Client: My target is the flagellar protein FliJ from the Rhizobium/Agrobacterium group. The site is a helical surface with both nonpolar and charged side chains.

The target sequence is: MADQSKSKKLDRLAKVQGHLKKMAENELAITTRERNELTEKIETLSGYLTSFDPIHQDMLKHYVMRHSRLKARDVRLESIQNAQETQVLKETKKGEKLLDKRDAAREDEARERDDNSIYELIDLQISLKDSSLKQG

My starting minibinder, 79 residues long, is: MDDEGEDMSPPELDEYLGEEIEQLSGNIALLKYLIRALEADGDEGNEDNQAPLASLRSKLAEFEAMRARKRAQLARVRA

A model of the two together, with the target as the first chain:
């Protein structure tokens, strides 16, 4: 199976690009889940800070420090998430370009078949005419 | 120093890293398969194949590096 049309090769490349897009989407989904879980932890700590008994001052200091760390981590995850959203769009555009090239190749291939059929009919007509002339 | 490990118990971190390593391993296997499929076409010199192969190889290297780092982190958690 050595010979494949250009449009078939481009179609296969577009499918490969689809896998790259799905990998980018999965990375984004993981980050989104992590941010959701982090938001739940931050909300829990906020609840502790508003209702916690003041006589446990060492625990309160710990909760404040952890809350600050979780907020900082969420800021970092937001930056990562934004970059991942951009990467998903980039992979999507690459796939669209390959599909456009495939469609153009399909159209060119269809024209070549039509053109070749016309020339084959012309060659046949010339051949039949030459054969008729020799017979007389 | 902000570290995800400070927010999880060692068993929770072990499970989290294990799941990430498993997902990276699946992606690595898929990338290797796709690279082999395109190389087997014999079209590596074809301009249409060059950019996708380069992208696949670059992503493979990225994921292998990520997996190595997470495996190292997991080993520290288990020590």

Consultant: Every structure and outcome here is a computed prediction, untested by experiment. Each variant is compared with the template, meaning the best design so far, which is initially your starting sequence.

Client: What does D to E at position 2 do? The binder's D2 sits in a loop, with no lasting target contact.

Consultant: Binding is expected to stay about the same. E2 finds no partner either, which probably explains it. Elsewhere, binder E4 loses its salt bridge to target R73, while binder E62 is no longer near the like charge of target E27.

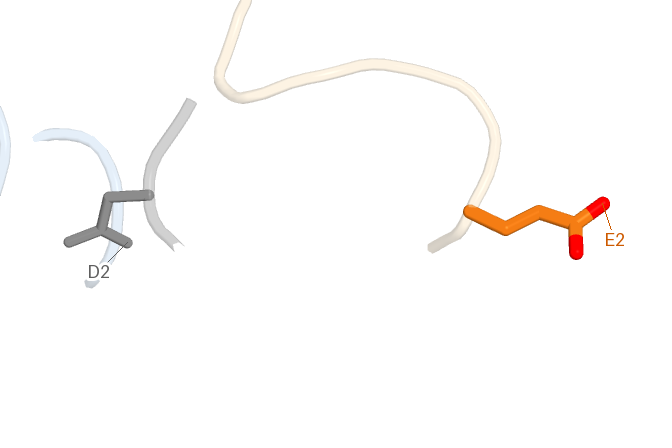
D to E at position 2, with the old binder overlaid on the new pose, the old side chain gray, the new one orange, and no target residue (otherwise blue) near enough to draw. Here and below, any dashes link polar atoms that lie close in one sampled model; the text counts only contacts that most of the models share.

Client: And E to Y at position 4? This loop glutamate rests against target R73 and forms that salt bridge.

Consultant: Predicted binding is essentially unchanged. The tyrosine only grazes target E34 and R73, so the salt bridge appears dispensable.

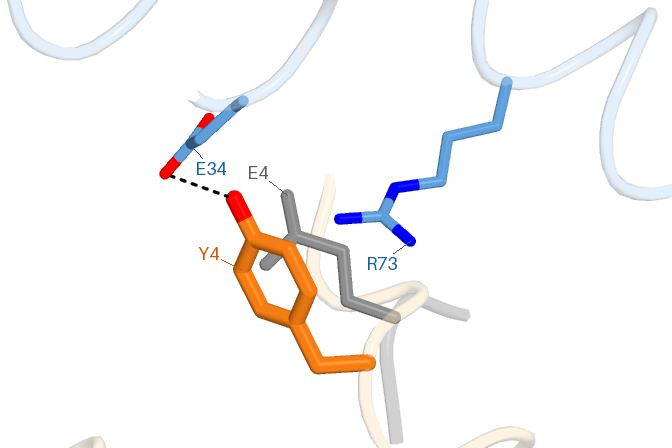
E to Y at position 4, with target E34 and R73.

Client: In the binder's first helix, L34 lies against target V16 and H19. What about L to H at position 34?

Consultant: That variant is expected to be a much weaker binder. It has no reliable placement on the target, so I cannot describe new contacts. A flat, polar histidine ring is probably a poor substitute for leucine against the nonpolar V16.

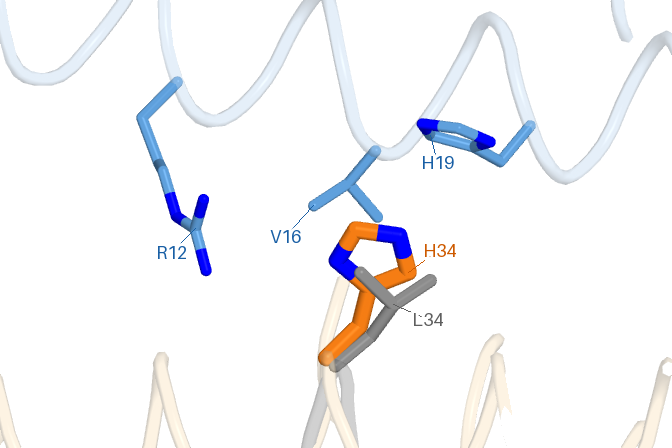
L to H at position 34, with target R12, V16 and H19.

Client: One turn away, binder L30 touches target H19 and M23. How does L to E at position 30 fare?

Consultant: Expect a far weaker binder, with no dependable bound arrangement. The likely cost is burying a charge against M23, where glutamate would give up water and supply less nonpolar surface.

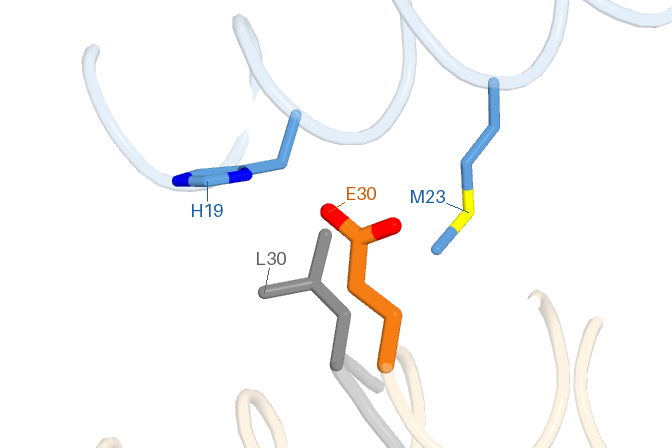
L to E at position 30, with target H19 and M23.

Client: Binder N27, on the same helix, also meets target M23. What happens with N to L at position 27?

Consultant: It is expected to be a much weaker binder, and its position on the target becomes uncertain. Leucine would seem a natural partner for methionine, so the contacts don't explain this. Asparagine's shape or polarity may matter.

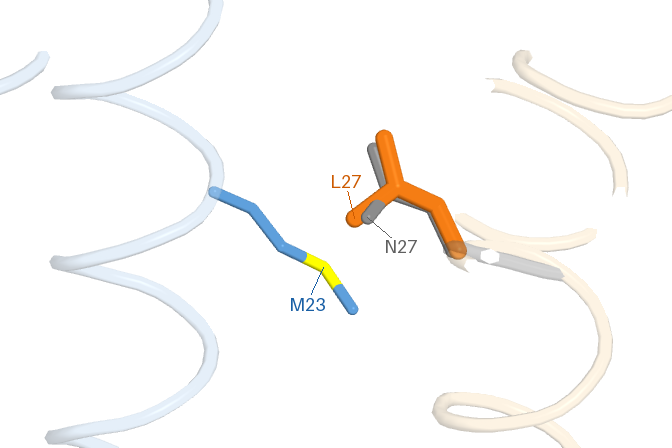
N to L at position 27, overlaid on the template's pose, with target M23.

Client: What about K to M at position 59, in the second helix? The lysine only brushes target L20 and E27.

Consultant: The prediction is a far weaker binder, without a trustworthy complex. Methionine keeps much of the length but drops the charge, so a positive group near the acidic E27 may matter more than the light contact suggests.

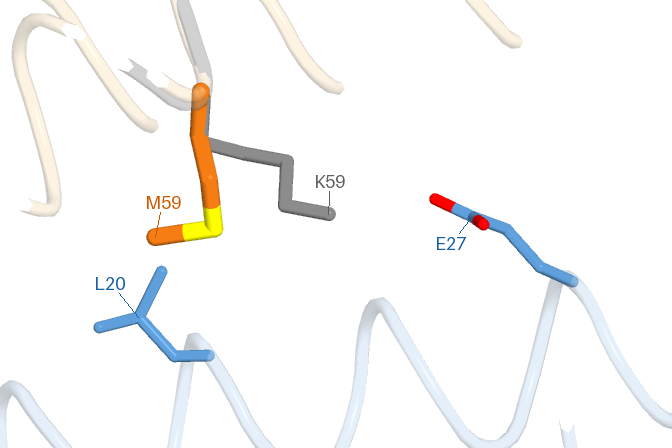
K to M at position 59, overlaid on the template's pose, with target L20 and E27.

Client: Back in the loop, binder D7 skims target K41, R66 and L70. What comes of D to V at position 7?

Consultant: It is expected to bind about as well as the template. Valine lies against target R69, L70 and R73, its backbone hydrogen bonds to R66, and binder D3 reaches target R76. Extra contacts from a presumably mobile loop may count for little.

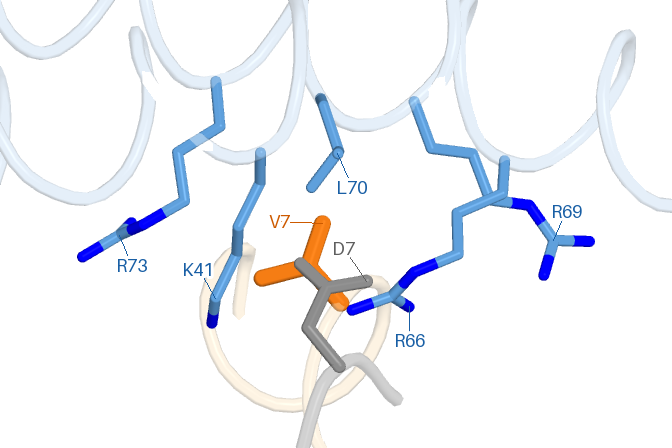
D to V at position 7, with target K41, R66, R69, L70 and R73.

Client: And L to K at position 30, replacing the leucine against target H19 and M23?

Consultant: A much weaker binder is expected, with no clear docking arrangement. Since both charges fare badly here, the common cause is probably the loss of leucine's nonpolar fit.

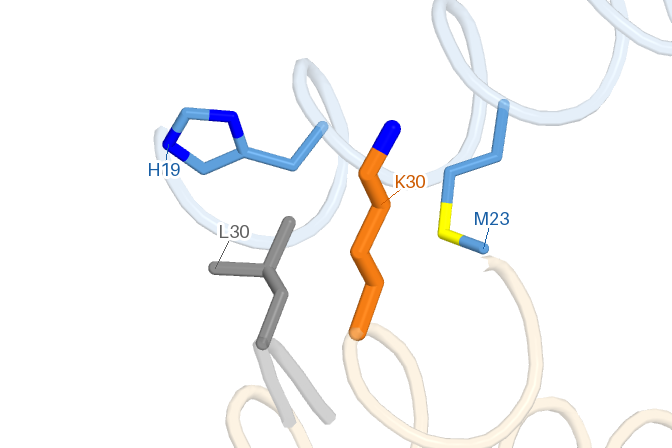
L to K at position 30, with target H19 and M23.

Client: How about E to D at position 4, shortening the loop residue that pairs with target R73?

Consultant: No real change in binding is predicted. Aspartate keeps the salt bridge, and binder D3 now leans on R73. Together with the tyrosine variant, this suggests a tolerant position.

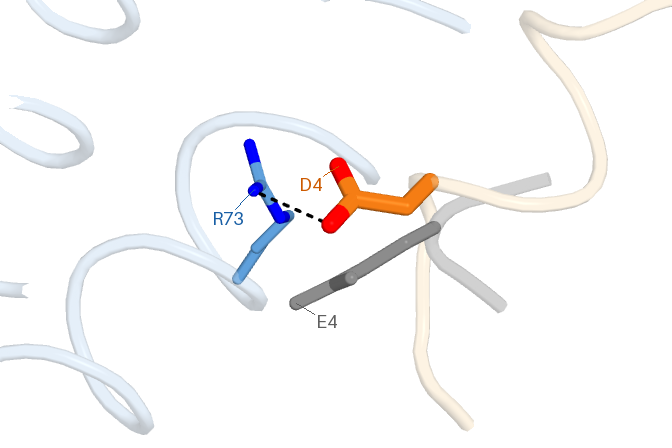
E to D at position 4, with target R73.

Client: In the first helix, binder Q23 just reaches target I30. What does Q to M at position 23 give?

Consultant: This is expected to be a weaker binder. Methionine settles against I30, but the binder shifts: its L38 leaves target L13, while its D48 gains a salt bridge to target K9. The local gain may come at the expense of the overall fit.

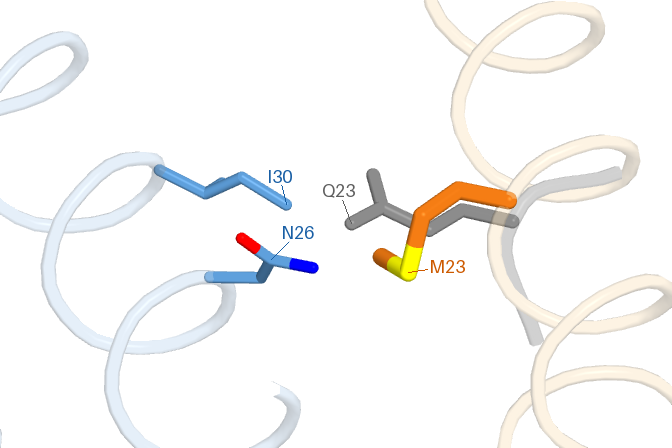
Q to M at position 23, with target N26 and I30.

Client: Binder L56, in the second helix, sits against target V16 and L20. What about L to F at position 56?

Consultant: It is expected to be a far weaker binder, and no reliable complex emerges. Both side chains are nonpolar, so I infer that the larger, rigid ring doesn't fit this space.

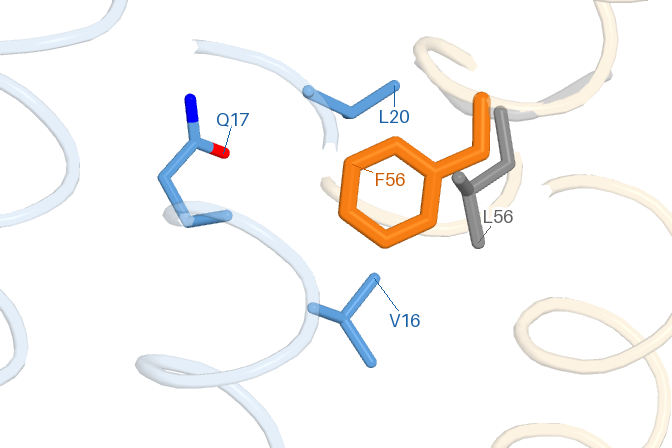
L to F at position 56, with target V16, Q17 and L20.

Client: And D to A at position 48? On that same helix, the aspartate lightly touches target L10, L13 and K101.

Consultant: The expectation is a weaker binder. Alanine keeps only a glancing contact with L13, and binder E4 loses its salt bridge to target R73. Removing a negative charge near K101 may be the cost.

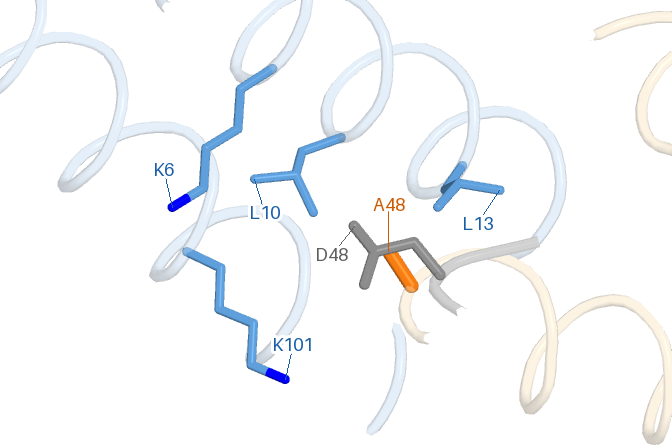
D to A at position 48, with target K6, L10, L13 and K101.

Client: Binder Y16, in the first helix, hydrogen bonds to target E34. How does Y to R at position 16 fare?

Consultant: It is expected to be a stronger binder, and it becomes the template. Arginine forms a salt bridge with target E37. It also approaches the positive R33 of the target, but the favorable pairing apparently outweighs that repulsion.

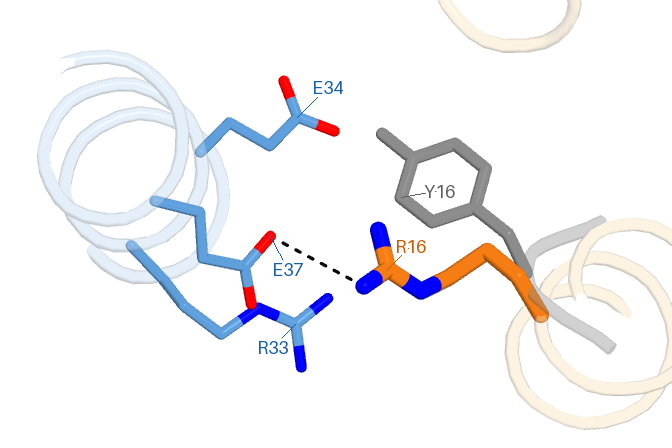
Y to R at position 16, with target R33, E34 and E37.

Client: One turn along, binder E20 lies near the like charge of target E34. What about E to R at position 20?

Consultant: This too is expected to be a stronger binder, so the template now carries both arginines. R20 forms a salt bridge with target E27 and lies along target I30. Binder K59 gives up a salt bridge to E27, and binder E62 is no longer close to that acid. Exchanging repulsion for attraction is the likely benefit.

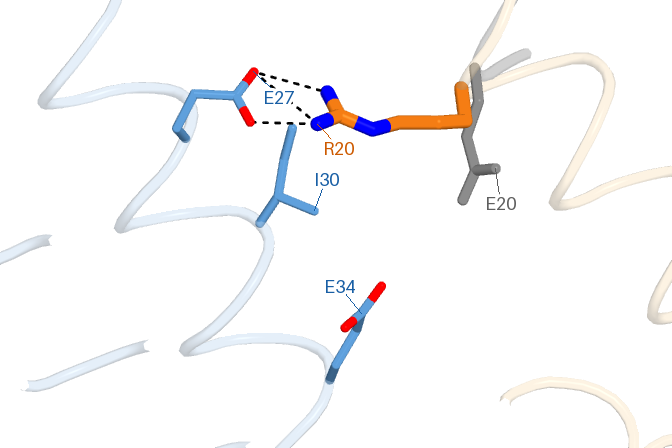
E to R at position 20, with target E27, I30 and E34.

Client: What does P to L at position 52 do? This proline in the second helix contacts target L13.

Consultant: A stronger binder is predicted, and the mutation joins the template. Leucine spans target L13, V16 and Q17, while binder D48 now rests against target L98 and K101, forming a salt bridge with the lysine. Broader nonpolar coverage probably helps, and replacing proline may also steady the helix.

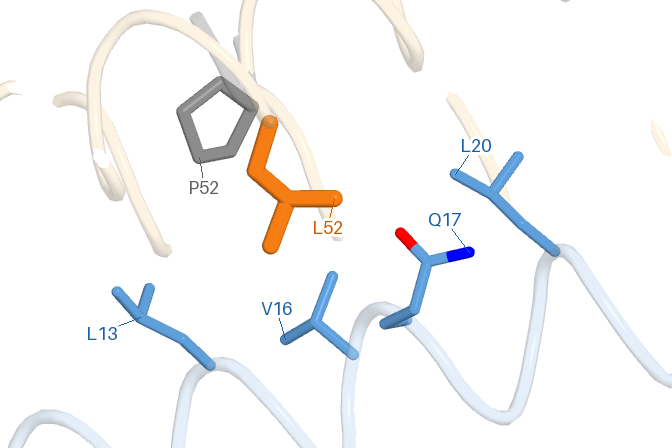
P to L at position 52, with target L13, V16, Q17 and L20.

Client: In this template, binder E4 only grazes target R73. What does E to D at position 4 do here?

Consultant: Expected binding is much the same, so the template keeps E4. Aspartate touches R73 just as lightly, consistent with a position that contributes little.

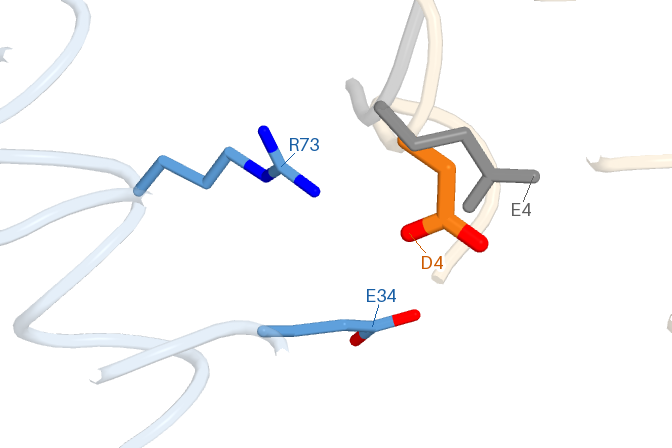
E to D at position 4, with target E34 and R73.

Client: Binder F63, in the second helix, lies against target M23 and E27. What about F to Y at position 63?

Consultant: It is expected to be a comparable binder, and is not carried forward. Tyrosine keeps both contacts and hydrogen bonds to E27, and binder R20 settles on target I30. Losses elsewhere may offset this: binder D7, L38 and S55 lose their links to target K41, V16 and K94, respectively.

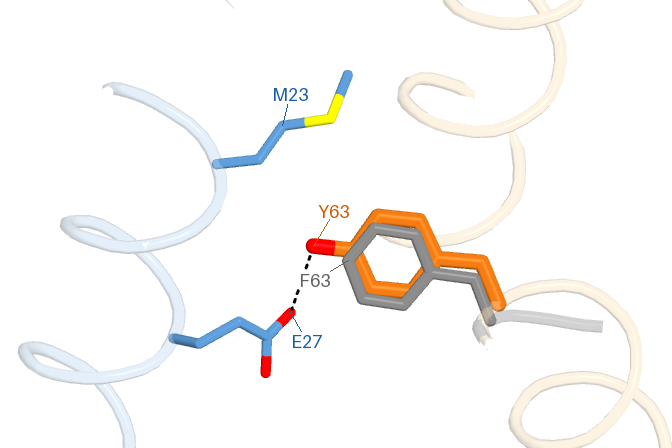
F to Y at position 63, with target M23 and E27.

Client: And L to M at position 38? That leucine in the first helix covers target L13 and V16.

Consultant: Predicted binding hardly moves, and the template stays. Methionine holds on to V16 but not L13, so another flexible nonpolar side chain seems adequate here.

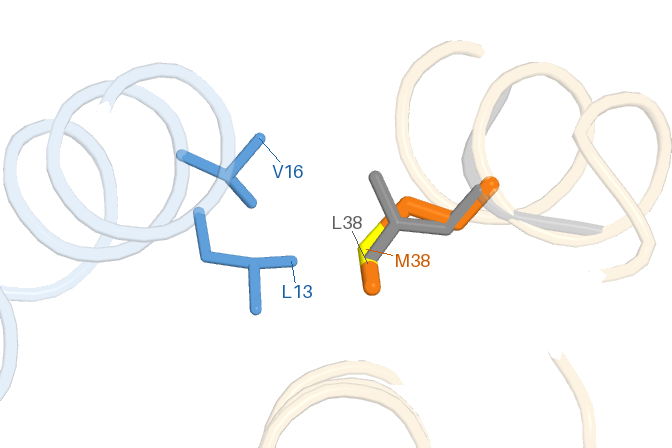
L to M at position 38, with target L13 and V16.

Client: What about L to Y at position 52, where leucine meets target L13, V16 and Q17?

Consultant: That is expected to be a much weaker binder. Tyrosine hydrogen bonds to Q17 but loses leucine's packing. Binder L38 also comes off target V16, and binder D48 no longer rests on target L98 and K101. New contacts from binder Q23 to target I30 and binder N27 to target E27 apparently cannot compensate. The ring is probably too bulky for a spot that suits leucine.

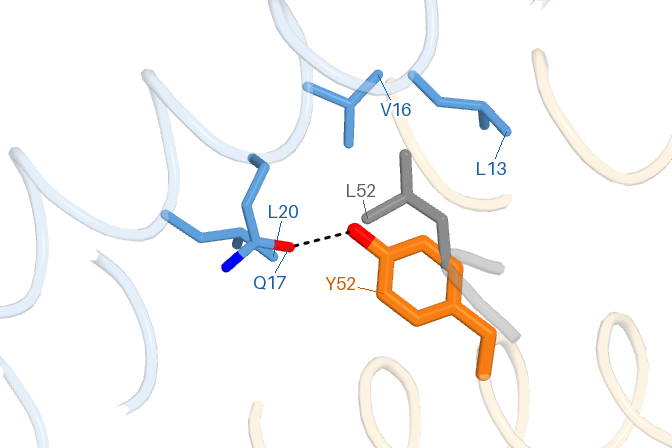
L to Y at position 52, with target L13, V16, Q17 and L20.

Client: Which design ranks best overall?

Consultant: The one combining Y to R at position 16, E to R at position 20 and P to L at position 52. It is expected to be a much stronger binder than the start, and its interface is predicted with confidence.

Its sequence is: MDDEGEDMSPPELDERLGERIEQLSGNIALLKYLIRALEADGDEGNEDNQALLASLRSKLAEFEAMRARKRAQLARVRA

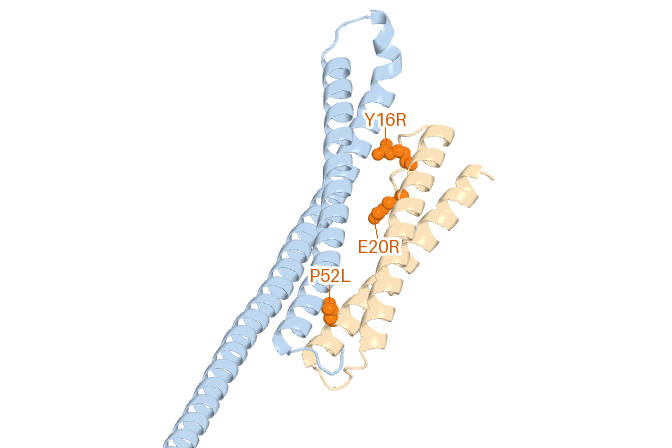
The whole final complex, with the target pale blue, the binder pale orange and the side chains that differ from the start as orange spheres.

Client: So what does this target want from a binder?

Consultant: The predictions favor leucines at binder positions 30, 34, 52 and 56, covering the target strip of L13, V16, H19, L20 and M23. Binder position 38 accepts leucine or methionine, and 63 accepts phenylalanine or tyrosine. Around that core they favor complementary charge: binder R16 and R20 facing target E37 and E27, and binder D48 facing target K101.

They argue against a charge at binder position 30, histidine at 34 and aromatic rings at 52 or 56. They also favor keeping the binder's Q23, N27, D48 and K59 over the nonpolar replacements tried, even though nonpolar target residues lie nearby. The mutations at loop positions 2, 4 and 7 make little predicted difference, so the two helices appear to carry the interface.